Designing a minibinder against HsaB

The starting design is a 65-residue minibinder with four helices, the third of which lies along its target: HsaB, the reductase subunit of a flavin-dependent monooxygenase from Actinomycetota.

Target sequence: MTTTDMVDIDPGRFRQVLAHLPTGVTVISAHGADAPIGMAANSVTSVSLDPPLILVCPAKSSSTWPKIRAAGAFCVNVMAGHHEQVTRQFAAKEADRFKGIDHTHRPTGPALCDAVAWIECTLEDEHDAGDHTIVVARVVAIEAVPDAEPLVFFRGSYGSFRAPDPS

Starting design: GDEDFDLDAFIERYFDEENQEAARRFFEYMRDRMPDYSDEQLENLLLEFAMDYEGSADPLMALLR

Predicted structure:
């Protein structure tokens, strides 16, 4: 790696290296004017306990995030180990993203059935961050399914995690 | 031949029409630089890019000229 490489980080190299940080996978869902809204997202993390805050990082190029912003509230669905294909549906172009996807109503947005957890939010703030926005969201309700196994992305592979049993 | 891996179908599903050629070039670019990754792993990296930028390839255009 040269000094130029440190300044001009190759996008492929950047994504390859960052893929070594395992991530959970989410779908962010909201109530739209005419139909439910949803998008797949990996950039969700905890920020604060008091007040309870998370962040999400949508791209400025997203055609979906402006609709979620307009709704003002959203549900973060933490995807389960069997949800790779559901996640792919929420990433697809021109598809009815909710077709065949069981969900229930919550005040902040549709809650996808069989998710590992649901984190319901209202928008708190937005900050420019290059080609993305850092969105700070106030958490207003949470629920988790004990023992559900999450969908995980690591080094170009989707898999799941199971904690070892205590002996 | 290689019908179990269909890059064209993948790109059509996840990228806006105007960005599909750039997405293809990025896949080939990664394949050249990451010879230890399978085509499936490279496809999954491209999928995560598509999720992150919601089908835009604008960050890639300068790289692929």
């Amino acid at each position: 790696m040269t000094t130029t490489d440190m300044v001009d980080i190759d996008p492929g190299r950047f994504r390859q290296v960052l893929a070594h940080l395992p991530t959970g996978v989410t779908v962010i869902s909201a109530h739209g004017a005419d139909a439910p809204i949803g998008m797949a997202a990996n950039s969700v993390t905890s920020v604060s306990l008091d007040p309870p805050l998370i962040l999400v990082c949508p791209a400025k190029s997203s055609s979906t995030w402006p609709k979620i912003r307009a709704a003002g509230a959203f549900c973060v669905n933490v995807m389960a180990g069997h949800h790779e294909q559901v996640t792919r549906q929420f990433a697809a172009k021109e598809a009815d993203r909710f077709k065949g996807i069981d969900h229930t109503h919550r005040p902040t947005g549709p809650a996808l059935c069989d998710a590992v957890a649901w984190i319901e939010c209202t928008l708190e703030d937005e900050h420019d961050a290059g080609d993305h926005t850092i969105v700070v969201a106030r958490v207003v309700a949470i629920e988790a399914v004990p023992d559900a196994e999450p969908l995980v992305f690591f080094r170009g592979s989707y898999g799941s995690f199971r904690a070892p049993d205590p002996s | 031949g290689d019908e179990d891996f269909d890059l064209d179908a993948f790109i059509e599903r996840y990228f806006d029409e105007e960005n599909q050629e750039a997405a293809r070039r990025f896949f080939e670019y990664m394949r050249d630089r990451m010879p230890d990754y399978s085509d499936e792993q490279l496809e999954n990296l491209l999928l995560e890019f598509a999720m992150d930028y919601e089908g835009s390839a604008d960050p890639l255009m300068a790289l692929l000229r």

The binder's third helix runs past target F153, G156, Y158 and R15, and the loop after it reaches target S62 to T64. The first helix meets target R88 to K93, while the second and fourth lie near target P11. All structures and binding effects here come from computation, not experiment. Each mutant is built on the best design so far, the template, and compared with it. Residues belong to the binder unless marked as the target's.

Q: F15 grazes target K93, E48 hydrogen-bonds to target R15 and N42, and E54 bonds to target S62, S63, T64, K93 and R97. Claim: the F15E, E48R, E54F mutant is a better predicted binder. Agree or disagree?

A: Disagree; it is predicted to bind far worse, with no reliable placement on the target. Phenylalanine cannot supply E54's side-chain bonds, and R48 would bring positive charge near target R15. Either could matter.

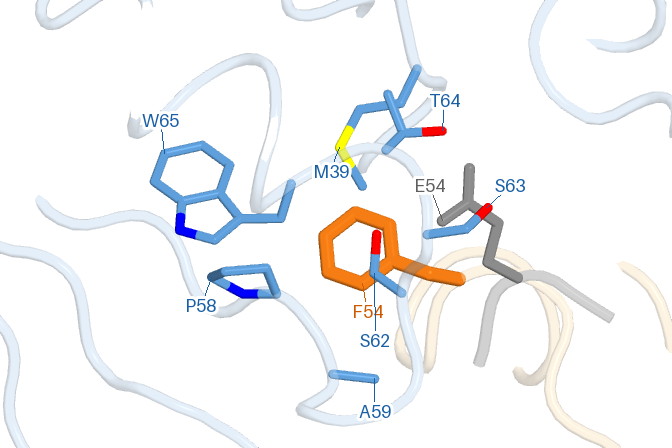
E54F laid onto the earlier design's pose near target S62, S63 and T64, with the old side chain gray, the new one orange and target residues blue. Throughout, dashed lines are the polar contacts of just the one model drawn; the description keeps to bonds found in a majority of the models.

Q: E43 brushes target R88, L47 rests against target R88 and Y158, and E54 forms a salt bridge with target R97. Does E43S, L47A, E54H gain or lose predicted affinity?

A: It loses a great deal, and its position becomes uncertain. Alanine offers less nonpolar surface and histidine lacks the negative charge, so both may contribute.

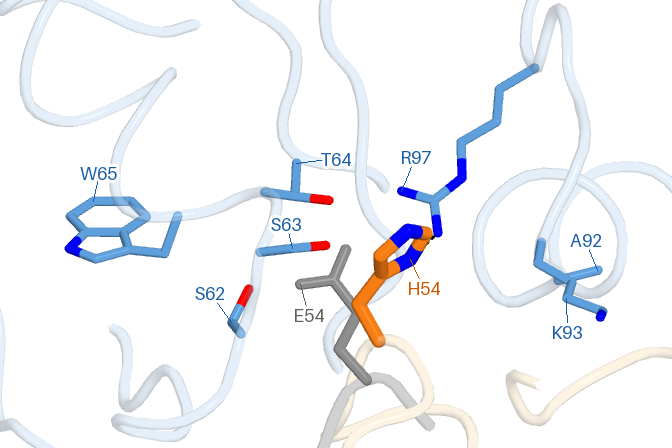
E54H near target S62, T64 and R97.

Q: Y14 lies against target R88, A91 and A92, R33 pairs with target D10, and E54 holds the target's S62 loop. Does Y14L, R33Q, E54F weaken or strengthen modelled binding?

A: It weakens it greatly, leaving no trustworthy arrangement. E54F has now appeared in two such mutants with different companions, which casts suspicion on it.

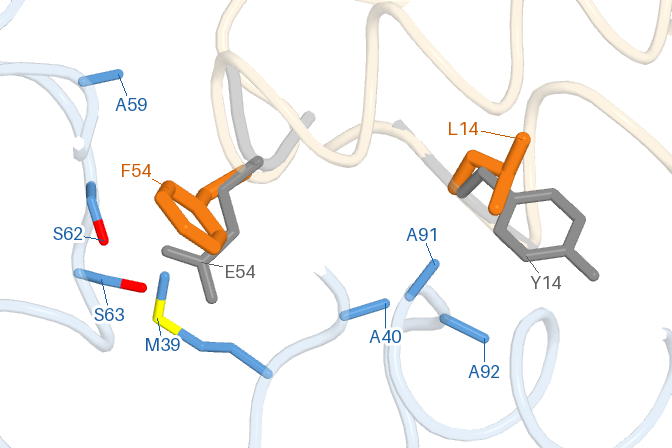
E54F and Y14L near target S62, S63, A91 and A92.

Q: Y37 skims target Q16, H20 and R155, M51 sits against target A40, T87 and A91, and E54 faces target R97. Y37F, M51W, E54K: keep or toss?

A: Toss; predicted binding is far worse, with no settled fit. Lysine reverses the charge facing target R97, and tryptophan may be too bulky for methionine's place.

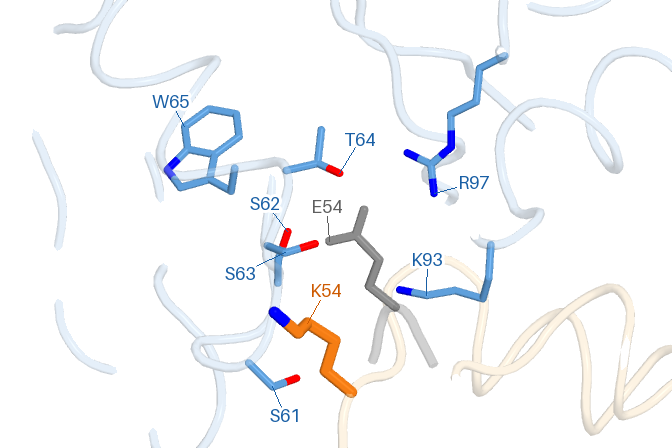
E54K laid onto the earlier design's pose near target S62, T64 and R97.

Q: F49 leans on target R15, while S56 and L60 lightly touch target S61 and P11 respectively. What is the computed consequence of F49M, S56E, L60M?

A: Greatly reduced binding. M49 still meets target R15, E56 rests on target S61, and M60 makes no lasting contact. Hydrogen bonds from D52 to target H132 and from E54 to target S62 disappear, suggesting that the neighbouring polar network is disturbed.

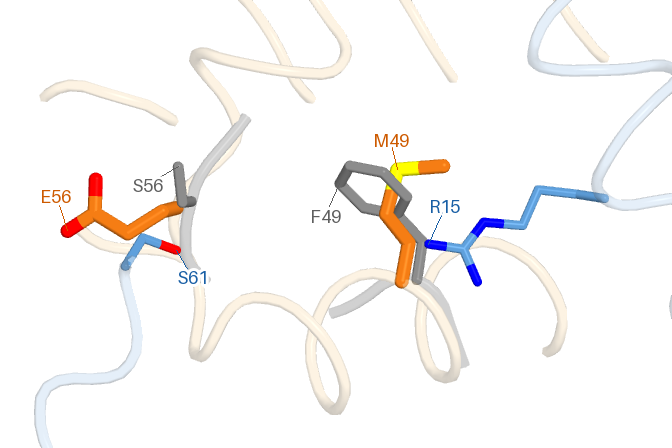
F49M and S56E with target R15 and S61.

Q: D16 pairs with target K93, L45 covers target F153 and G156, and E54 bridges to target R97. Would D16Q, L45Y, E54M be a stronger or weaker candidate?

A: Much weaker, the prediction says, and it finds no dependable placement. Methionine has roughly glutamate's length without its charge, so filling the space may not suffice, though D16Q also removes a salt-bridge partner.

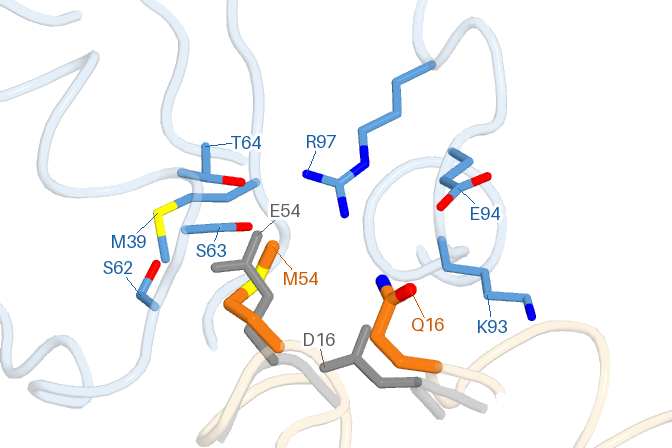
E54M and D16Q near target S62, K93 and R97.

Q: I11 has no regular target contact, F26 lies on target P11 and G12, and M51 meets target A40, T87 and A91. Claim: I11V, F26Y, M51I improves predicted binding. Agree or disagree?

A: Agree, and this mutant becomes the template. V11 stays off the target, Y26 only grazes it, and I51 retains target A40 and A91. E48 gains a hydrogen bond to target Y158, and D52 a backbone one to target H132. Compact isoleucine may seat the helix better, but the credit belongs to the set.

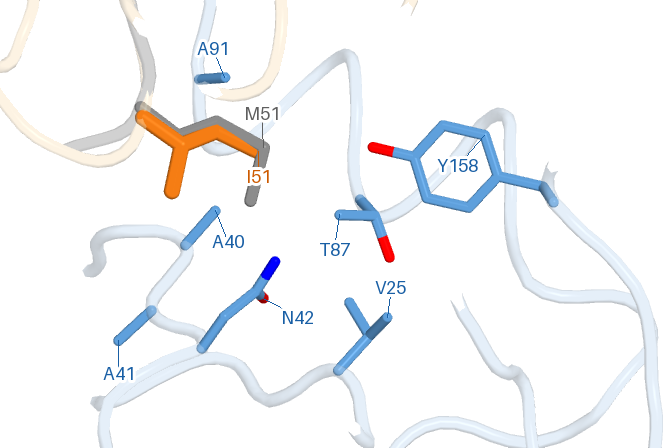
M51I among target A40, T87 and A91.

Q: S56 brushes target S61, D58 has no steady partner on the target, and L63 rests on target P11. Does S56D, D58S, L63I gain or lose predicted affinity?

A: It gains, and all three replacements enter the template. D56 hydrogen-bonds to target S61, while Y53 gives up its backbone bond there. S58 stays clear and I63 keeps target P11. A short carboxylate plausibly suits the serine hydroxyl; the longer E56 made no such bond.

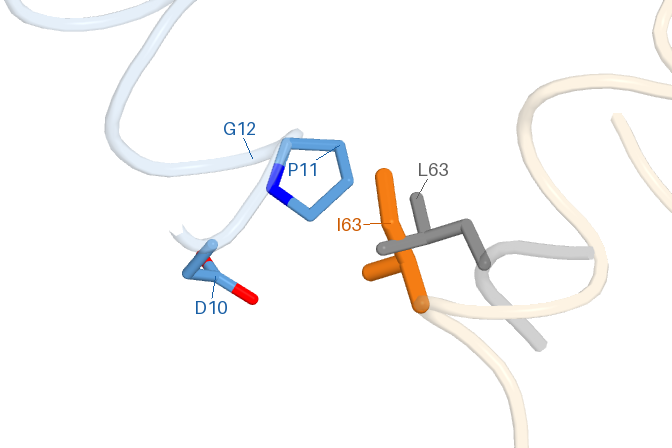
L63I near target D10, P11 and G12.

Q: M34 touches target Q16, Q41 hydrogen-bonds to the backbone of target R155, and E48 to target N42 and Y158. Does M34F, Q41E, E48M weaken or strengthen modelled binding?

A: It weakens it. F34 keeps its contact, but E41 loses the backbone bond. M48 lies against target N42 and F153 and bonds to target R15 through its backbone, yet cannot make glutamate's side-chain bonds. Those polar losses probably cost more than the packing returns.

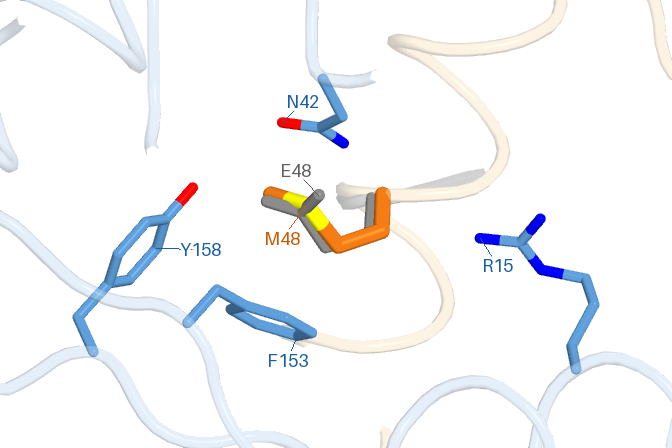
E48M among target R15, N42, F153 and Y158.

Q: R13 meets target A92, K93 and E94, Y14 lies beside target A91, M34 touches target Q16, and N44 hydrogen-bonds to target R88 and G156. R13N, Y14D, M34N, N44T: keep or toss?

A: Toss; binding is expected to be far worse, and no convincing complex emerges. A positive charge, an aromatic ring and a well-placed amide go together, so the cause cannot be narrowed down.

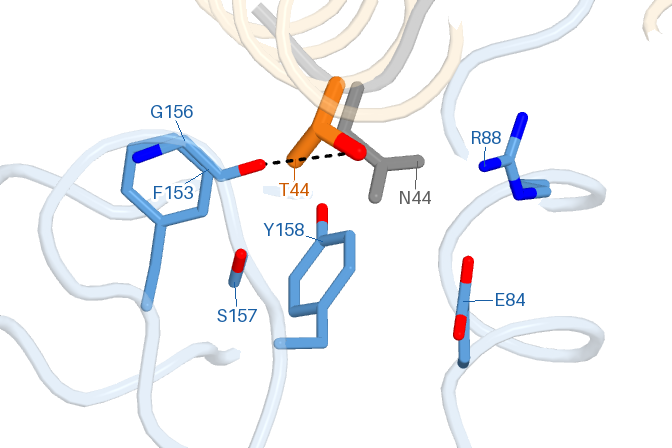
N44T near target R88, G156 and Y158.

Q: Y37 skims target H20 and R155, L45 covers target F153 and G156, F49 leans on target R15, and D56 bonds to target S61. What is the computed consequence of Y37Q, L45I, F49I, D56N?

A: Reduced binding. Q37 and I45 lose steady contact, I49 still reaches target R15, and N56 touches target S61 without the hydrogen bond. Isoleucine branches closer to the backbone than leucine, which may keep it from reaching target F153.

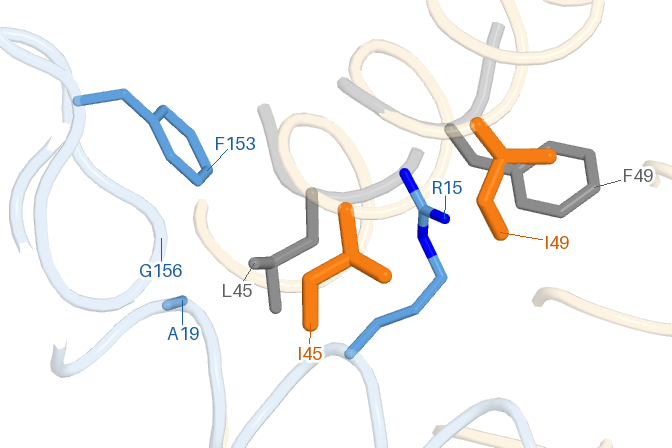
L45I and F49I near target R15, F153 and G156.

Q: Y26 grazes target G12 and R15, Q41 bonds to target R155, N44 to target R88 and G156, and I63 rests on target P11. Would Y26N, Q41E, N44F, I63V be a stronger or weaker candidate?

A: Far weaker, by prediction. N26 loses contact, E41 loses its bond, and V63 holds its place. F44 spreads over target F153 and G156 to Y158 without hydrogen bonding, while L45 loses target F153 and L47 loses target Y158. The ring may be crowding its neighbours.

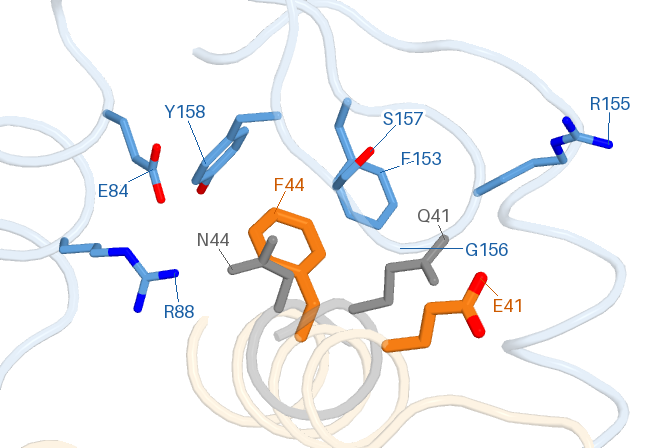
N44F and Q41E near target R88, R155, G156 and Y158.

Q: In the template, E43 forms a salt bridge with target R88, N44 bonds to target R88 and G156, and F49 meets target R15. Claim: E43V, N44D, F49I is a better predicted binder. Agree or disagree?

A: Disagree; it is predicted to be far worse. V43 loses contact and I49 keeps it. D44 pairs with target R88 but sits near negatively charged target E84 and drops the bond to target G156. Asparagine can both donate and accept hydrogen bonds without a charge, which may be what this spot needs.

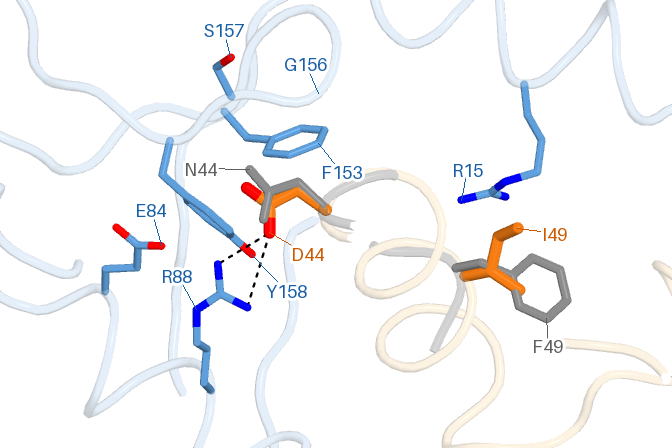
N44D and F49I near target R15, E84, R88 and G156.

Q: R13 rests on target A92 and pairs with target E94, Y37 skims target H20 and R155, and E40 brushes target G156. Does R13Q, Y37E, E40Y gain or lose predicted affinity?

A: It loses, although E37 gains a salt bridge with target R155 and Y40 a hydrogen bond to target E84. Q13 retains only the backbone bond to target K93, and E48 lets go of target Y158. Those losses apparently outweigh the new bonds.

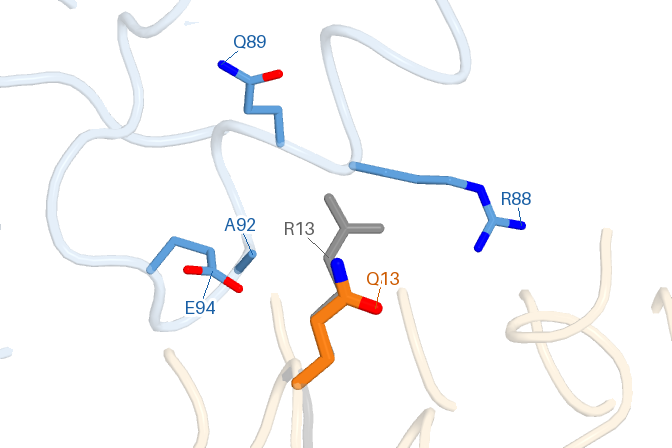
R13Q near target A92 and E94.

Q: R13 pairs with target E94, Y29 bonds to target D10, and F15 and P59 lightly touch target K93 and D131 respectively. Does R13K, F15G, Y29H, P59N weaken or strengthen modelled binding?

A: It weakens it severely, and the binder cannot be placed with confidence. Lysine preserves the charge, and the old contacts explain little. Adding a glycine and removing a proline might loosen the binder's own fold.

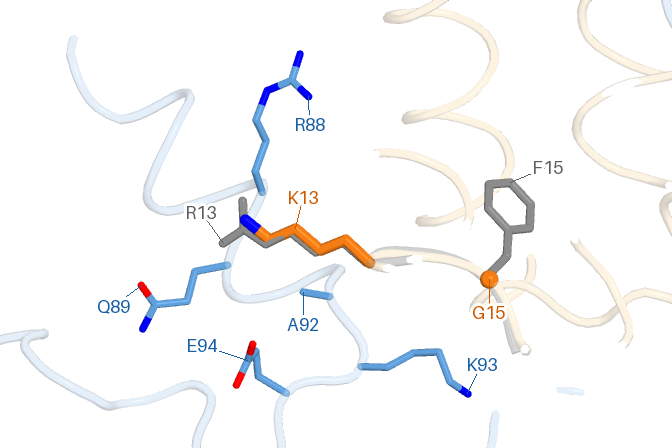
R13K and F15G near target A92, K93 and E94.

Q: R13 pairs with target E94, F49 leans on target R15, Y53 hydrogen-bonds to target D131, and D56 to target S61. R13E, F49V, Y53F, D56R: keep or toss?

A: Toss; predicted binding falls steeply. V49 keeps its contact and R56 bonds to the backbone of target S61. However, E13 loses the salt bridge, and F53 lacks the hydroxyl for target D131. D16 and E54 also lose bonds to target K93, so the damage is probably spread out.

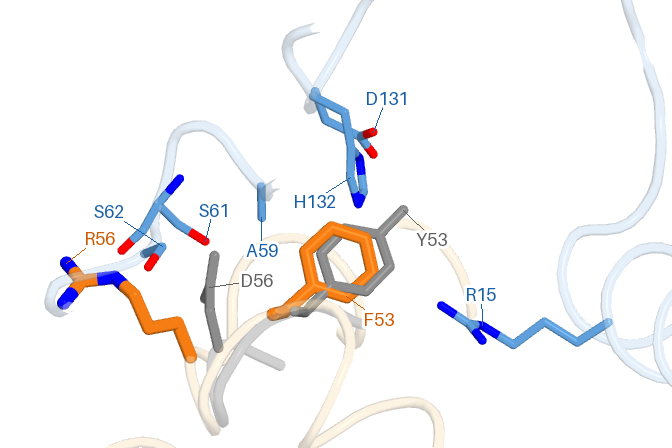
Y53F and D56R near target S61, D131 and H132.

Q: A22 has no steady target contact, E40 brushes target G156, E48 bonds to target N42 and Y158, and E54 holds the target's S62 loop and R97. What is the computed consequence of A22L, E40K, E48D, E54D?

A: Enhanced binding, making this the template. D48 keeps target N42 and trades the bond to target Y158 for a salt bridge with target R15. D54 preserves glutamate's bonds and also touches target M39. L22 stays off the target, and K40 sits near the like charge of target R88. The shorter acids may fit more snugly, though neither is tested alone.

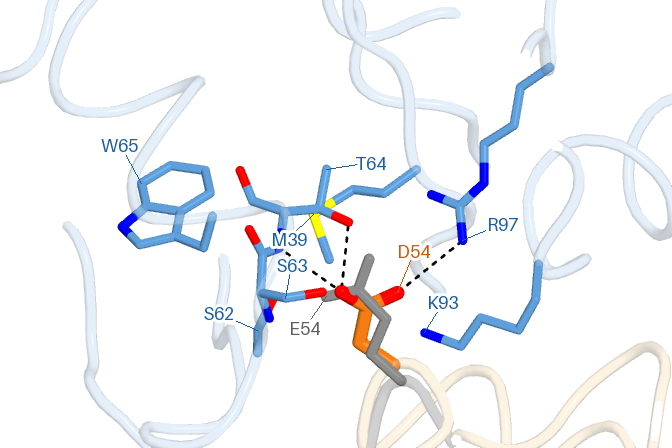
E54D among target M39, S62, T64 and R97.

Q: R13 pairs with target E94, Y14 lies against target R88, A91 and A92, and N44 bonds to target R88 and G156. Would R13N, Y14I, N44E be a stronger or weaker candidate?

A: Much weaker, according to the model. N13 only grazes target A92, and I14 loses target A91. E44 bonds to the backbone of target Y158 in place of its former partners and, like D44, approaches target E84. D16 also loses target K93 and nears target E94. Charge repulsion is a likely contributor.

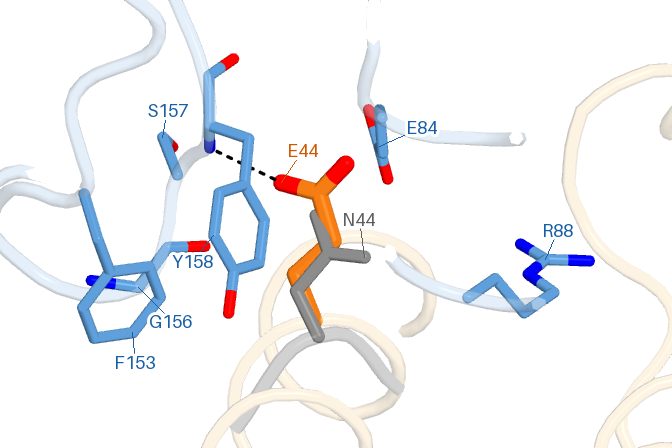
N44E near target E84, R88 and Y158.

Q: F49 leans on target R15, Y53 bonds to target D131, D54 holds the target's S62 loop and R97, and I63 covers target P11 and G12. Claim: F49M, Y53R, D54V, I63N is a better predicted binder. Agree or disagree?

A: Disagree; predicted binding is far worse, with no reliable placement. Every mutant lacking an acid at position 54 shares that result, which points to the carboxylate, although other replacements always accompany its loss.

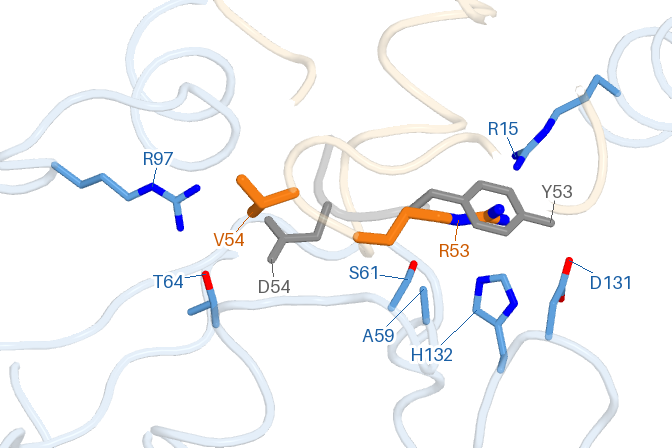
D54V and Y53R near target T64, R97, D131 and H132.

The best design carries I11V, A22L, F26Y, E40K, E48D, M51I, E54D, S56D, D58S and L63I. Its modelled interface is confident, and it is predicted to bind far better than the start.

Final design: GDEDFDLDAFVERYFDEENQELARRYFEYMRDRMPDYSDKQLENLLLDFAIDYDGDASPLMAILR

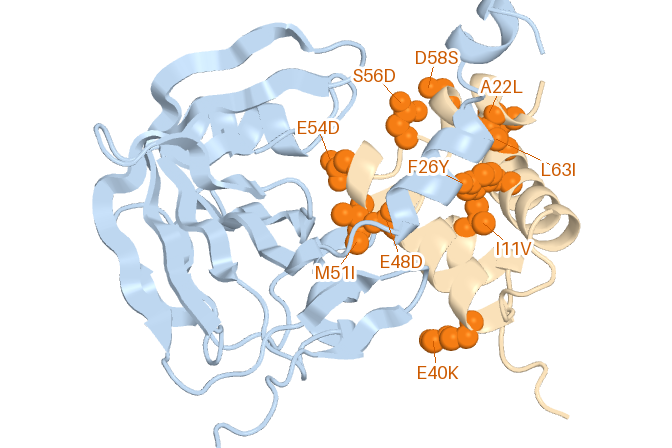
The final complex, with the target pale blue, the binder pale orange and side chains that differ from the start as orange spheres.

What does HsaB want from a binder? The predictions most consistently favor an acid at position 54, facing target S62 to T64 and R97. The best design uses aspartate there, at 48 and 52 beside target R15, and at 56 beside target S61. Position 44 appears to need neutral asparagine between target R88 and G156, supported by Q41 bonding to the backbone of target R155.

Around these polar contacts, the predictions favor leucines at 45 and 47 against target F153 and Y158, phenylalanine at 49 on target R15, and a moderately sized nonpolar residue at 51 against target A40 and A91. They also favor keeping R13 and Y14 beside target A92, and Y53 with its hydroxyl toward target D131.

They argue against neutral or positive residues at 48 and 54, acids or a bulky ring at 44, and trading established hydrogen bonds for extra nonpolar contact. Since every mutant combines several replacements, each of these preferences remains an inference.